Designing a minibinder against bacterial S-adenosylmethionine decarboxylase proenzyme

Our target is a bacterial S-adenosylmethionine decarboxylase proenzyme, with this sequence: MPTLGKHIIVELSGCSEEEINDISKVEDLMNQAAKKANANIIKSVFHKFSPMGVSGVVVISESHLSIHTWPELGYAAIDVYTCGSTTKPFKACYFLAQKFKAKKIKATYIIRGIEKKSKNNNYNFYTHKIKMVEGNVNTLKILPTLVKKIPLNNHKNNNHKSNILLLAGEK

We start from this 75-residue minibinder: MSKKAEIREDQAYDLAWAAFEIAMHGEGEIQERAGRLLNLAVRLIQRVEDDDADEKIASYSREVRELQRLLRAAQ

Every structure and every effect on binding described here comes from computation, not measurement.

We begin with V42→I, in the binder's second helix, and the predicted effect is neutral. V42 rests against the target's Y94 and N138. Isoleucine keeps those neighbors and also reaches L140, so there seems to be room for an extra carbon, though little reward for it. The starting design remains our template, the best design so far, on which each new mutant is built.

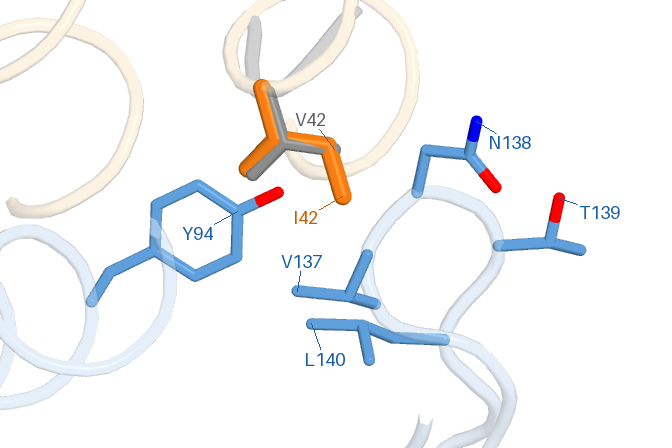
V42→I beside target Y94, N138 and L140, with the old side chain in gray, the new one in orange and the target's residues in blue. Each close-up shows one of several predicted models, with close polar atoms joined by dashes; a bond that most other predictions lack is treated as absent in the text.

Now take F20→K, in the first helix. This mutant is expected to be a much weaker binder. The phenylalanine sits among the target's I8, F90, Y109 and V133, a greasy patch well suited to an aromatic ring. With lysine, no reliable bound arrangement emerges, probably because we have removed that ring and asked a charge to live in nonpolar surroundings.

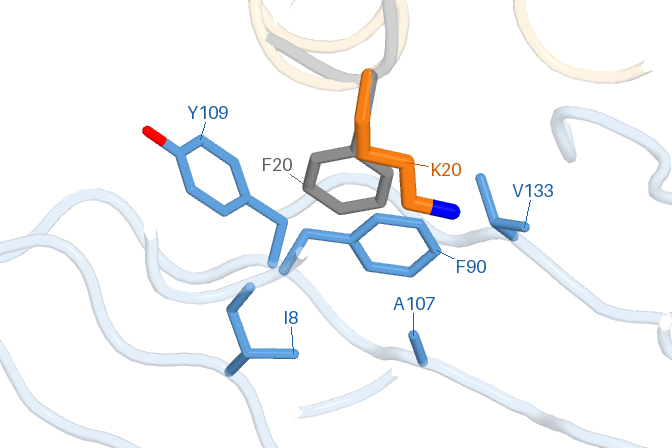
F20→K, laid onto the template's pose, with target I8, F90, Y109 and V133.

A mutant combining A23→R, E27→L and N39→D scores far below the template. Before the swaps, the binder's A23 touches target I142, and its loop residue E27 only grazes target K131. Binder N39 lies against the target's T139 and L140 and hydrogen bonds to the L140 backbone. Afterward, the complex cannot be modelled with confidence. Arginine may crowd the site, and aspartate lacks asparagine's hydrogen bond donor, but we cannot separate these effects.

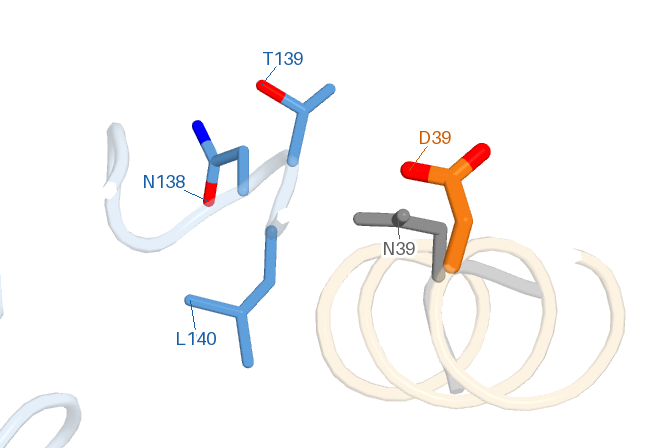
N39→D next to target N138, T139 and L140.

Next come D10→E, F20→I and E21→I, all in the first helix, and together they underperform badly in silico. The binder shifts on the target. At position 10, the salt bridge to target K91 survives, while the one to K36 gives way to K88. Isoleucine at 20 holds the target's F90 and Y109 but loses I8 and V133. Position 21, which hardly met target K6, now leans on I111. Other contacts rearrange too, and binder D14 loses its bridge to target K91. An underfilled patch at position 20 is a plausible cause, though this mutant doesn't isolate it.

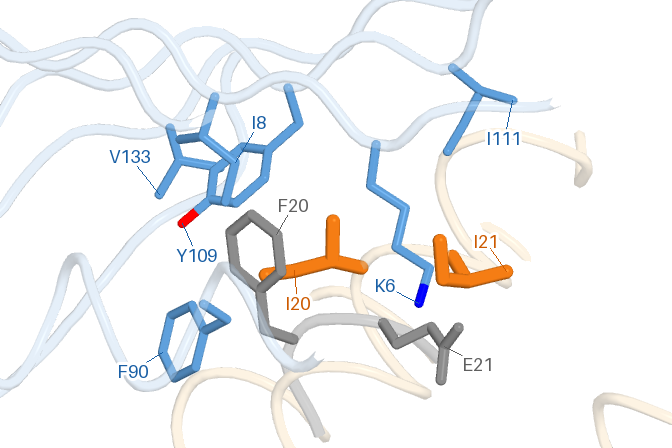
F20→I and E21→I with target K6, I8, F90, Y109, I111 and V133.

For I45→W, the predicted effect is strongly negative. I45, on the second helix, lies against the target's Y94. You might hope that tryptophan would stack on that ring, but the mutant has no dependable placement on the target. The likely reading is that the indole is too big for the space.

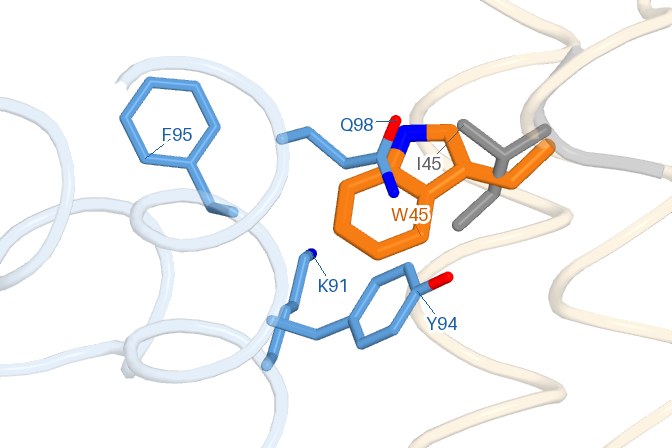
I45→W, laid onto the template's pose, near target K91, Y94, F95 and Q98.

With V42→F, we get a design that scores well below the template. Valine's contacts with target Y94 and N138 give way to a complex too uncertain to interpret. Since isoleucine is tolerated here, the trouble is probably the size and rigidity of the ring.

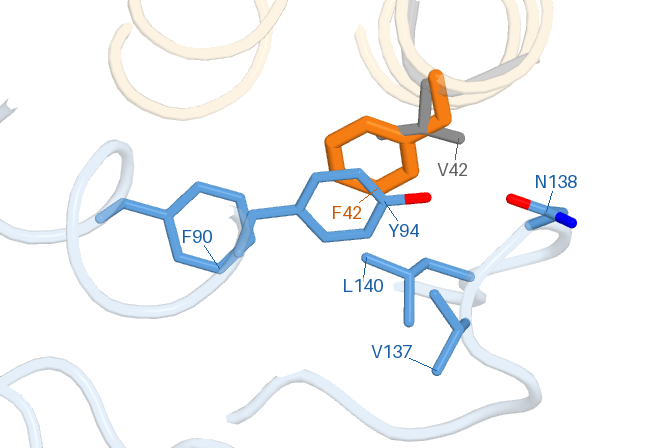
V42→F among target F90, Y94, N138 and L140.

Then we have A23→P, late in the first helix, which outperforms the template in silico. Proline touches target I142, just as alanine does, and the differences turn up elsewhere. Binder Y13 gains target K36, binder W17 gains target K91, and binder F20 gains target A107. Meanwhile, the binder's M24 and H25 let go of the target's I142 and Y109, respectively. Proline restricts the backbone and may reseat the helix a little, but the contacts give no clear explanation. This mutant becomes the template.

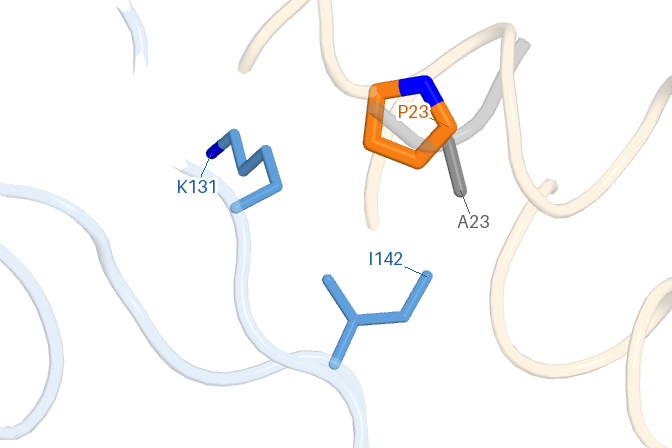
A23→P with target K131 and I142.

On that background we make W17→N, P23→A and E55→Q, and the result is expected to be a stronger binder. The tryptophan at 17 spreads across the target's K6, K88, P89, F90, K91 and Y109. Asparagine covers less, staying against K88 and K91, but it hydrogen bonds to the backbone of F90 and K91. The restored alanine at 23 still touches target I142, and position 55, on the third helix, has no lasting contact with the target in either form.

Nearby, binder E21 forms a salt bridge with target K6, and binder H25 hydrogen bonds to target Y109. Binder M24 exchanges the target's I111 and K129 for V133. It is reasonable to suspect that a small amide satisfies exposed backbone and lets the helix settle, although no mutant tests W17→N alone. We carry all three swaps into the new template, so the proline is gone.

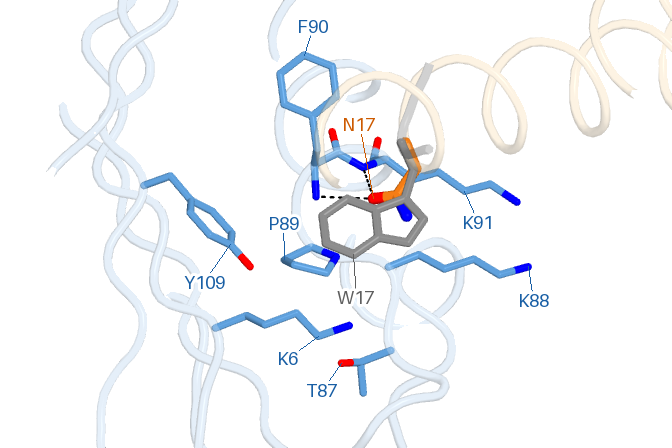
W17→N with target K6, K88, P89, F90, K91 and Y109.

What about Y13→W? The predicted effect is negative, and large. In the first helix, Y13 nestles against the target's K91, Y94, F95 and Q98. Tryptophan has the same neighbors, yet binder R43 loses its hydrogen bond to the backbone of target N138. Perhaps the larger ring nudges the binder out of position. Notice that touching the same residues need not mean fitting them equally well.

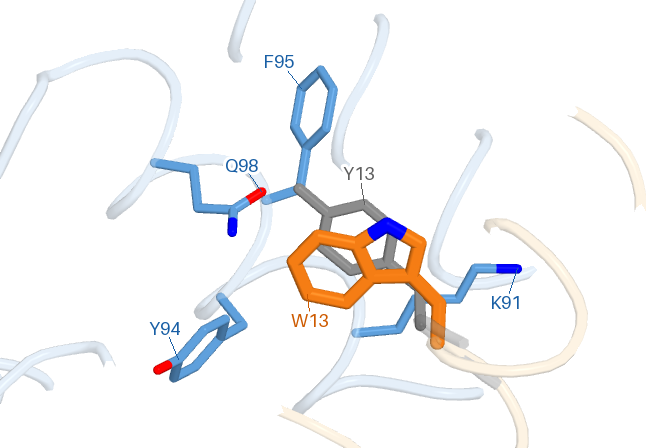
Y13→W against target K91, Y94, F95 and Q98.

At the same position, Y13→F underperforms in silico. Phenylalanine also meets the target's K91, Y94, F95 and Q98, so the contacts don't explain the drop. It removes only the hydroxyl, which suggests that tyrosine's polar tip matters here along with its size.

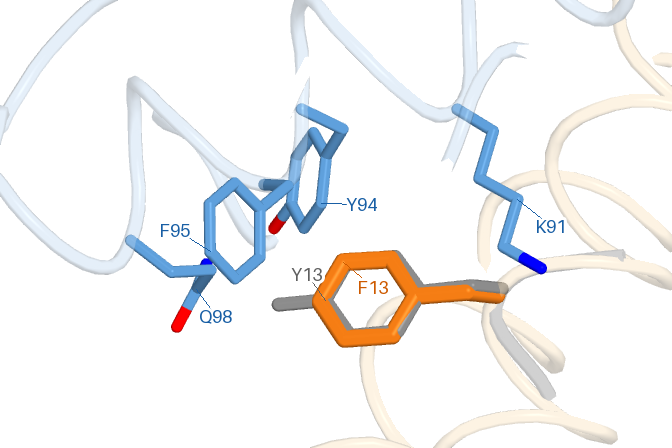
Y13→F against target K91, Y94, F95 and Q98.

The swap H25→R scores about level with the template. Histidine, at the end of the first helix, hydrogen bonds to target Y109 and rests on Y109 and I111. Arginine merely brushes the target's Y109 and K131, and binder A23 slips off target I142. Apparently these contacts at the edge can be given up cheaply. We keep the histidine.

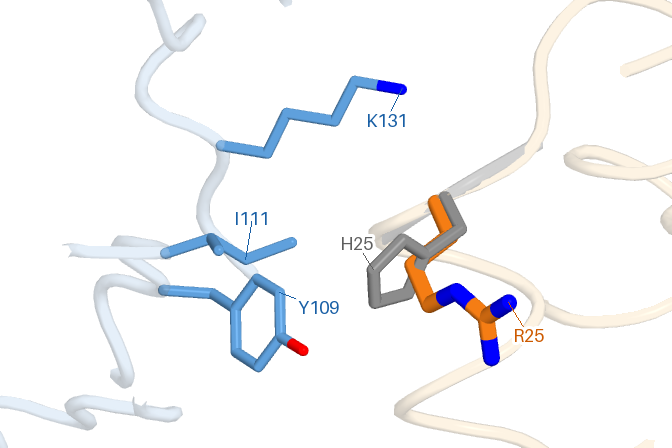
H25→R near target Y109, I111 and K131.

Moving to the second helix, Q31→E makes no appreciable difference in silico. Glutamate keeps glutamine's contact with target I142 and adds a salt bridge to K131. An exposed ion pair often gains little over having both charges in water, which may be the case here. The template is unchanged.

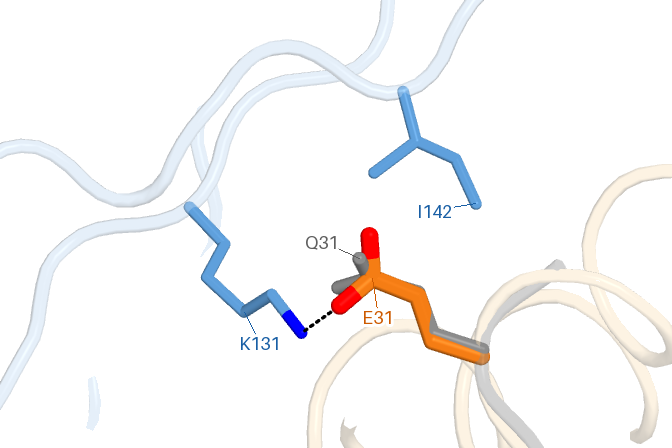
Q31→E with target K131 and I142.

With N39→Y, the design is expected to be a weaker binder. Tyrosine still touches target T139, but loses asparagine's packing against L140 and its hydrogen bond to that residue's backbone. Binder R43 also releases the backbone of target N138, and binder M24 loses target V133. The compact amide seems to fasten this target loop in a way the ring cannot.

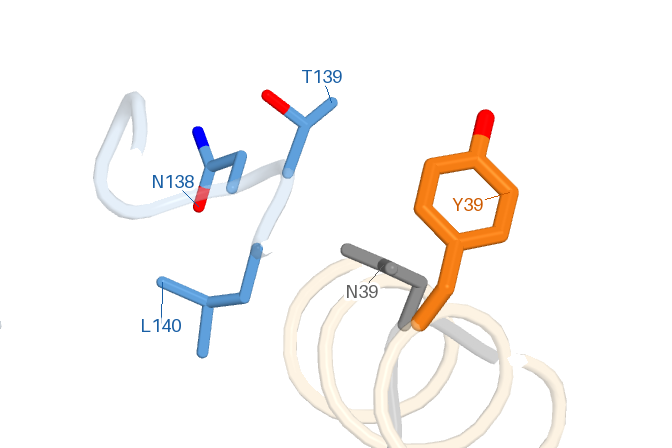
N39→Y beside target N138, T139 and L140.

Next door, L38→D has a strongly negative predicted effect. In the template, leucine fits against the target's F90 and L140. With aspartate, we get no trustworthy model of the complex. A carboxylate between hydrophobic side chains would shed water with nothing to compensate it, which is the likely problem.

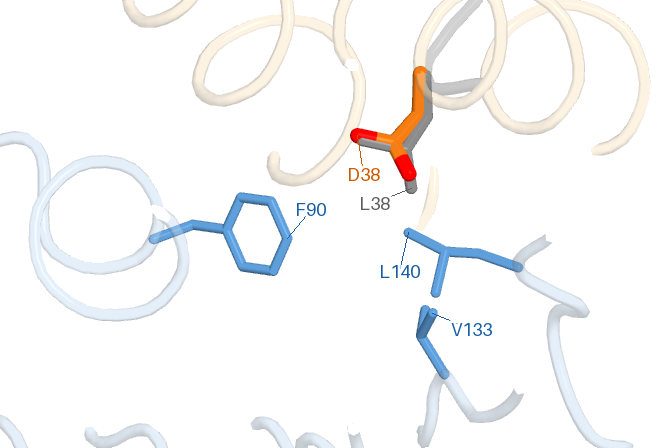
L38→D, laid onto the template's pose, with target F90, V133 and L140.

We return to position 42 with V42→L, and the mutant scores roughly the same as the template. Like isoleucine, leucine adds target L140 to valine's contacts with Y94 and N138. However, the binder's L38, A23 and R43 lose their contacts with the target's L140, I142 and N138 backbone, respectively. Gains and losses may simply cancel, and valine stays.

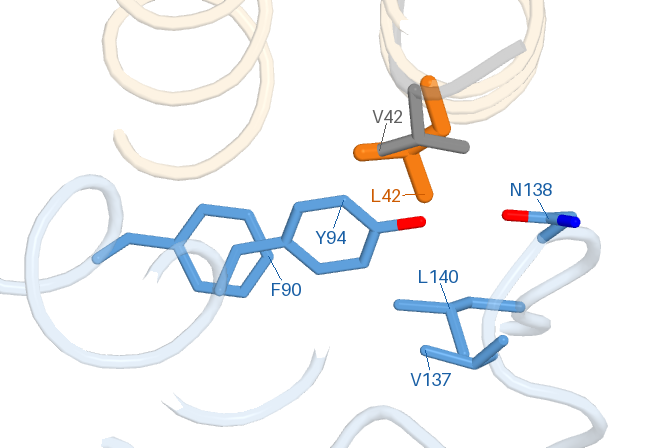
V42→L among target F90, Y94, N138 and L140.

The combination of N17→Y, H25→Q and V42→L underperforms by a wide margin in silico. Tyrosine at 17 stays against the target's K88 and K91 and hydrogen bonds to K6 and the T87 backbone, but gives up the backbone bonds to F90 and K91. Binder E21 trades its salt bridge with target K6 for a hydrogen bond to Y109. Glutamine at 25 loses histidine's hold on the target's Y109 and I111, and leucine at 42 again reaches target L140. Because V42→L is neutral alone and position 25 tolerates arginine, suspicion falls on position 17, though that is only an inference.

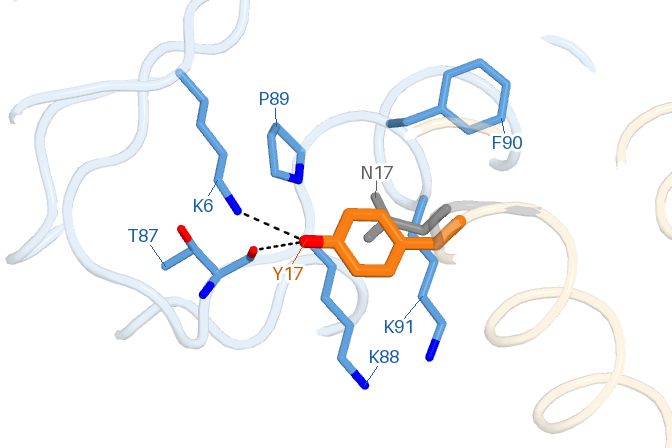
N17→Y with target K6, T87, K88, F90 and K91.

Putting together D10→K, Y13→L and A23→H gives what is expected to be a far weaker binder, with no settled position on the target. D10 had paired with the target's K36 and K91, so a lysine there would face like charges. Leucine removes the ring that lay against the target's Y94 and F95, and histidine adds bulk where alanine met target I142. Any of these could contribute.

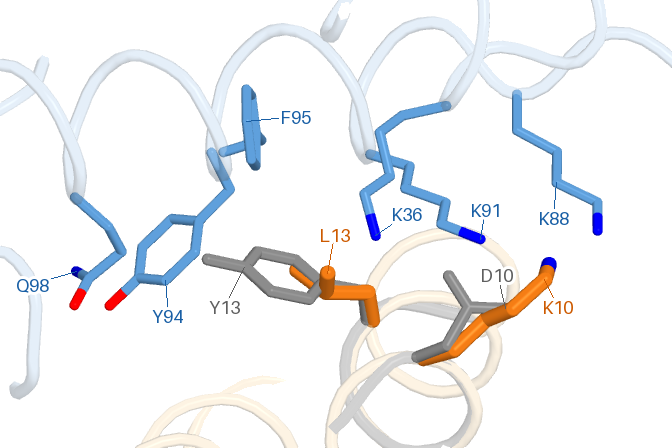
Y13→L and D10→K, laid onto the template's pose, with target K36, K91, Y94 and F95.

For D14→K, M24→Y and R43→V together, the predicted effect is sharply negative. In the template, D14 bridges to the target's K88 and K91. Binder M24 lies among the target's Y109, K131, V133 and I142, with a backbone hydrogen bond to K131, and binder R43 bonds to the backbone of target N138. The mutant yields no credible bound structure. We have reversed a charge, replaced a flexible chain with a ring and removed a side-chain donor, and we can't say which matters most.

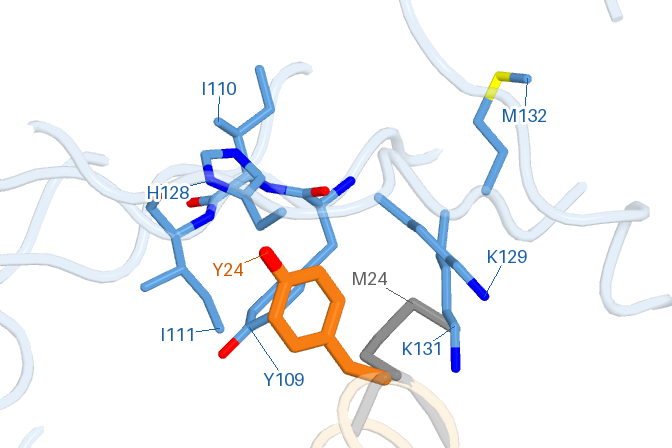
M24→Y, laid onto the template's pose, near target Y109, I111, K129 and K131.

The best design overall, then, is the template that came from W17→N, P23→A and E55→Q: MSKKAEIREDQAYDLANAAFEIAMHGEGEIQERAGRLLNLAVRLIQRVEDDDADQKIASYSREVRELQRLLRAAQ

It differs from the start only by W17→N and E55→Q, yet it scores far above it, and its interface is predicted with confidence.

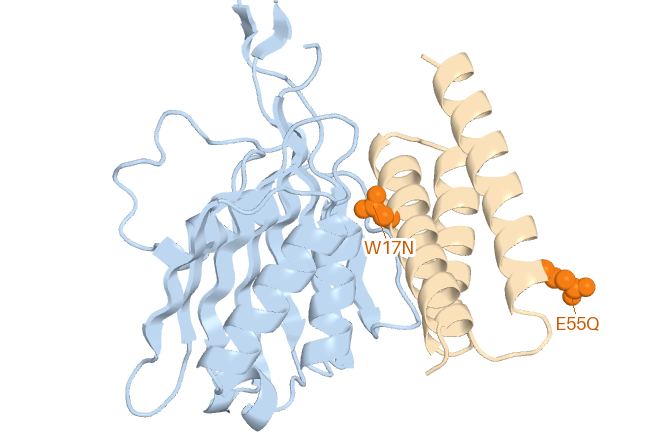
The whole final complex, with the target in pale blue, the binder in pale orange and the side chains that differ from the start as orange spheres.

So what does this target want? The predictions favor a hydrophobic center, with the binder's F20 on the target's I8, F90, Y109 and V133, and the binder's L38 and M24 alongside. Around target Y94, they favor tyrosine specifically at binder position 13, a modest aliphatic side chain at 42 and isoleucine at 45. They favor asparagine at 39 to bond with the backbone of target L140 and, on less direct evidence, asparagine at 17 for the backbone of target F90 and K91. The best design also meets the target's K36, K88 and K91 with acidic side chains at 10 and 14, though those positions are only changed alongside others. Binder positions 25 and 31 look more forgiving. What the predictions advise against is charge at 20 or 38, tryptophan at 13, large rings at 39, 42 or 45, and probably positive charge facing the target's lysines.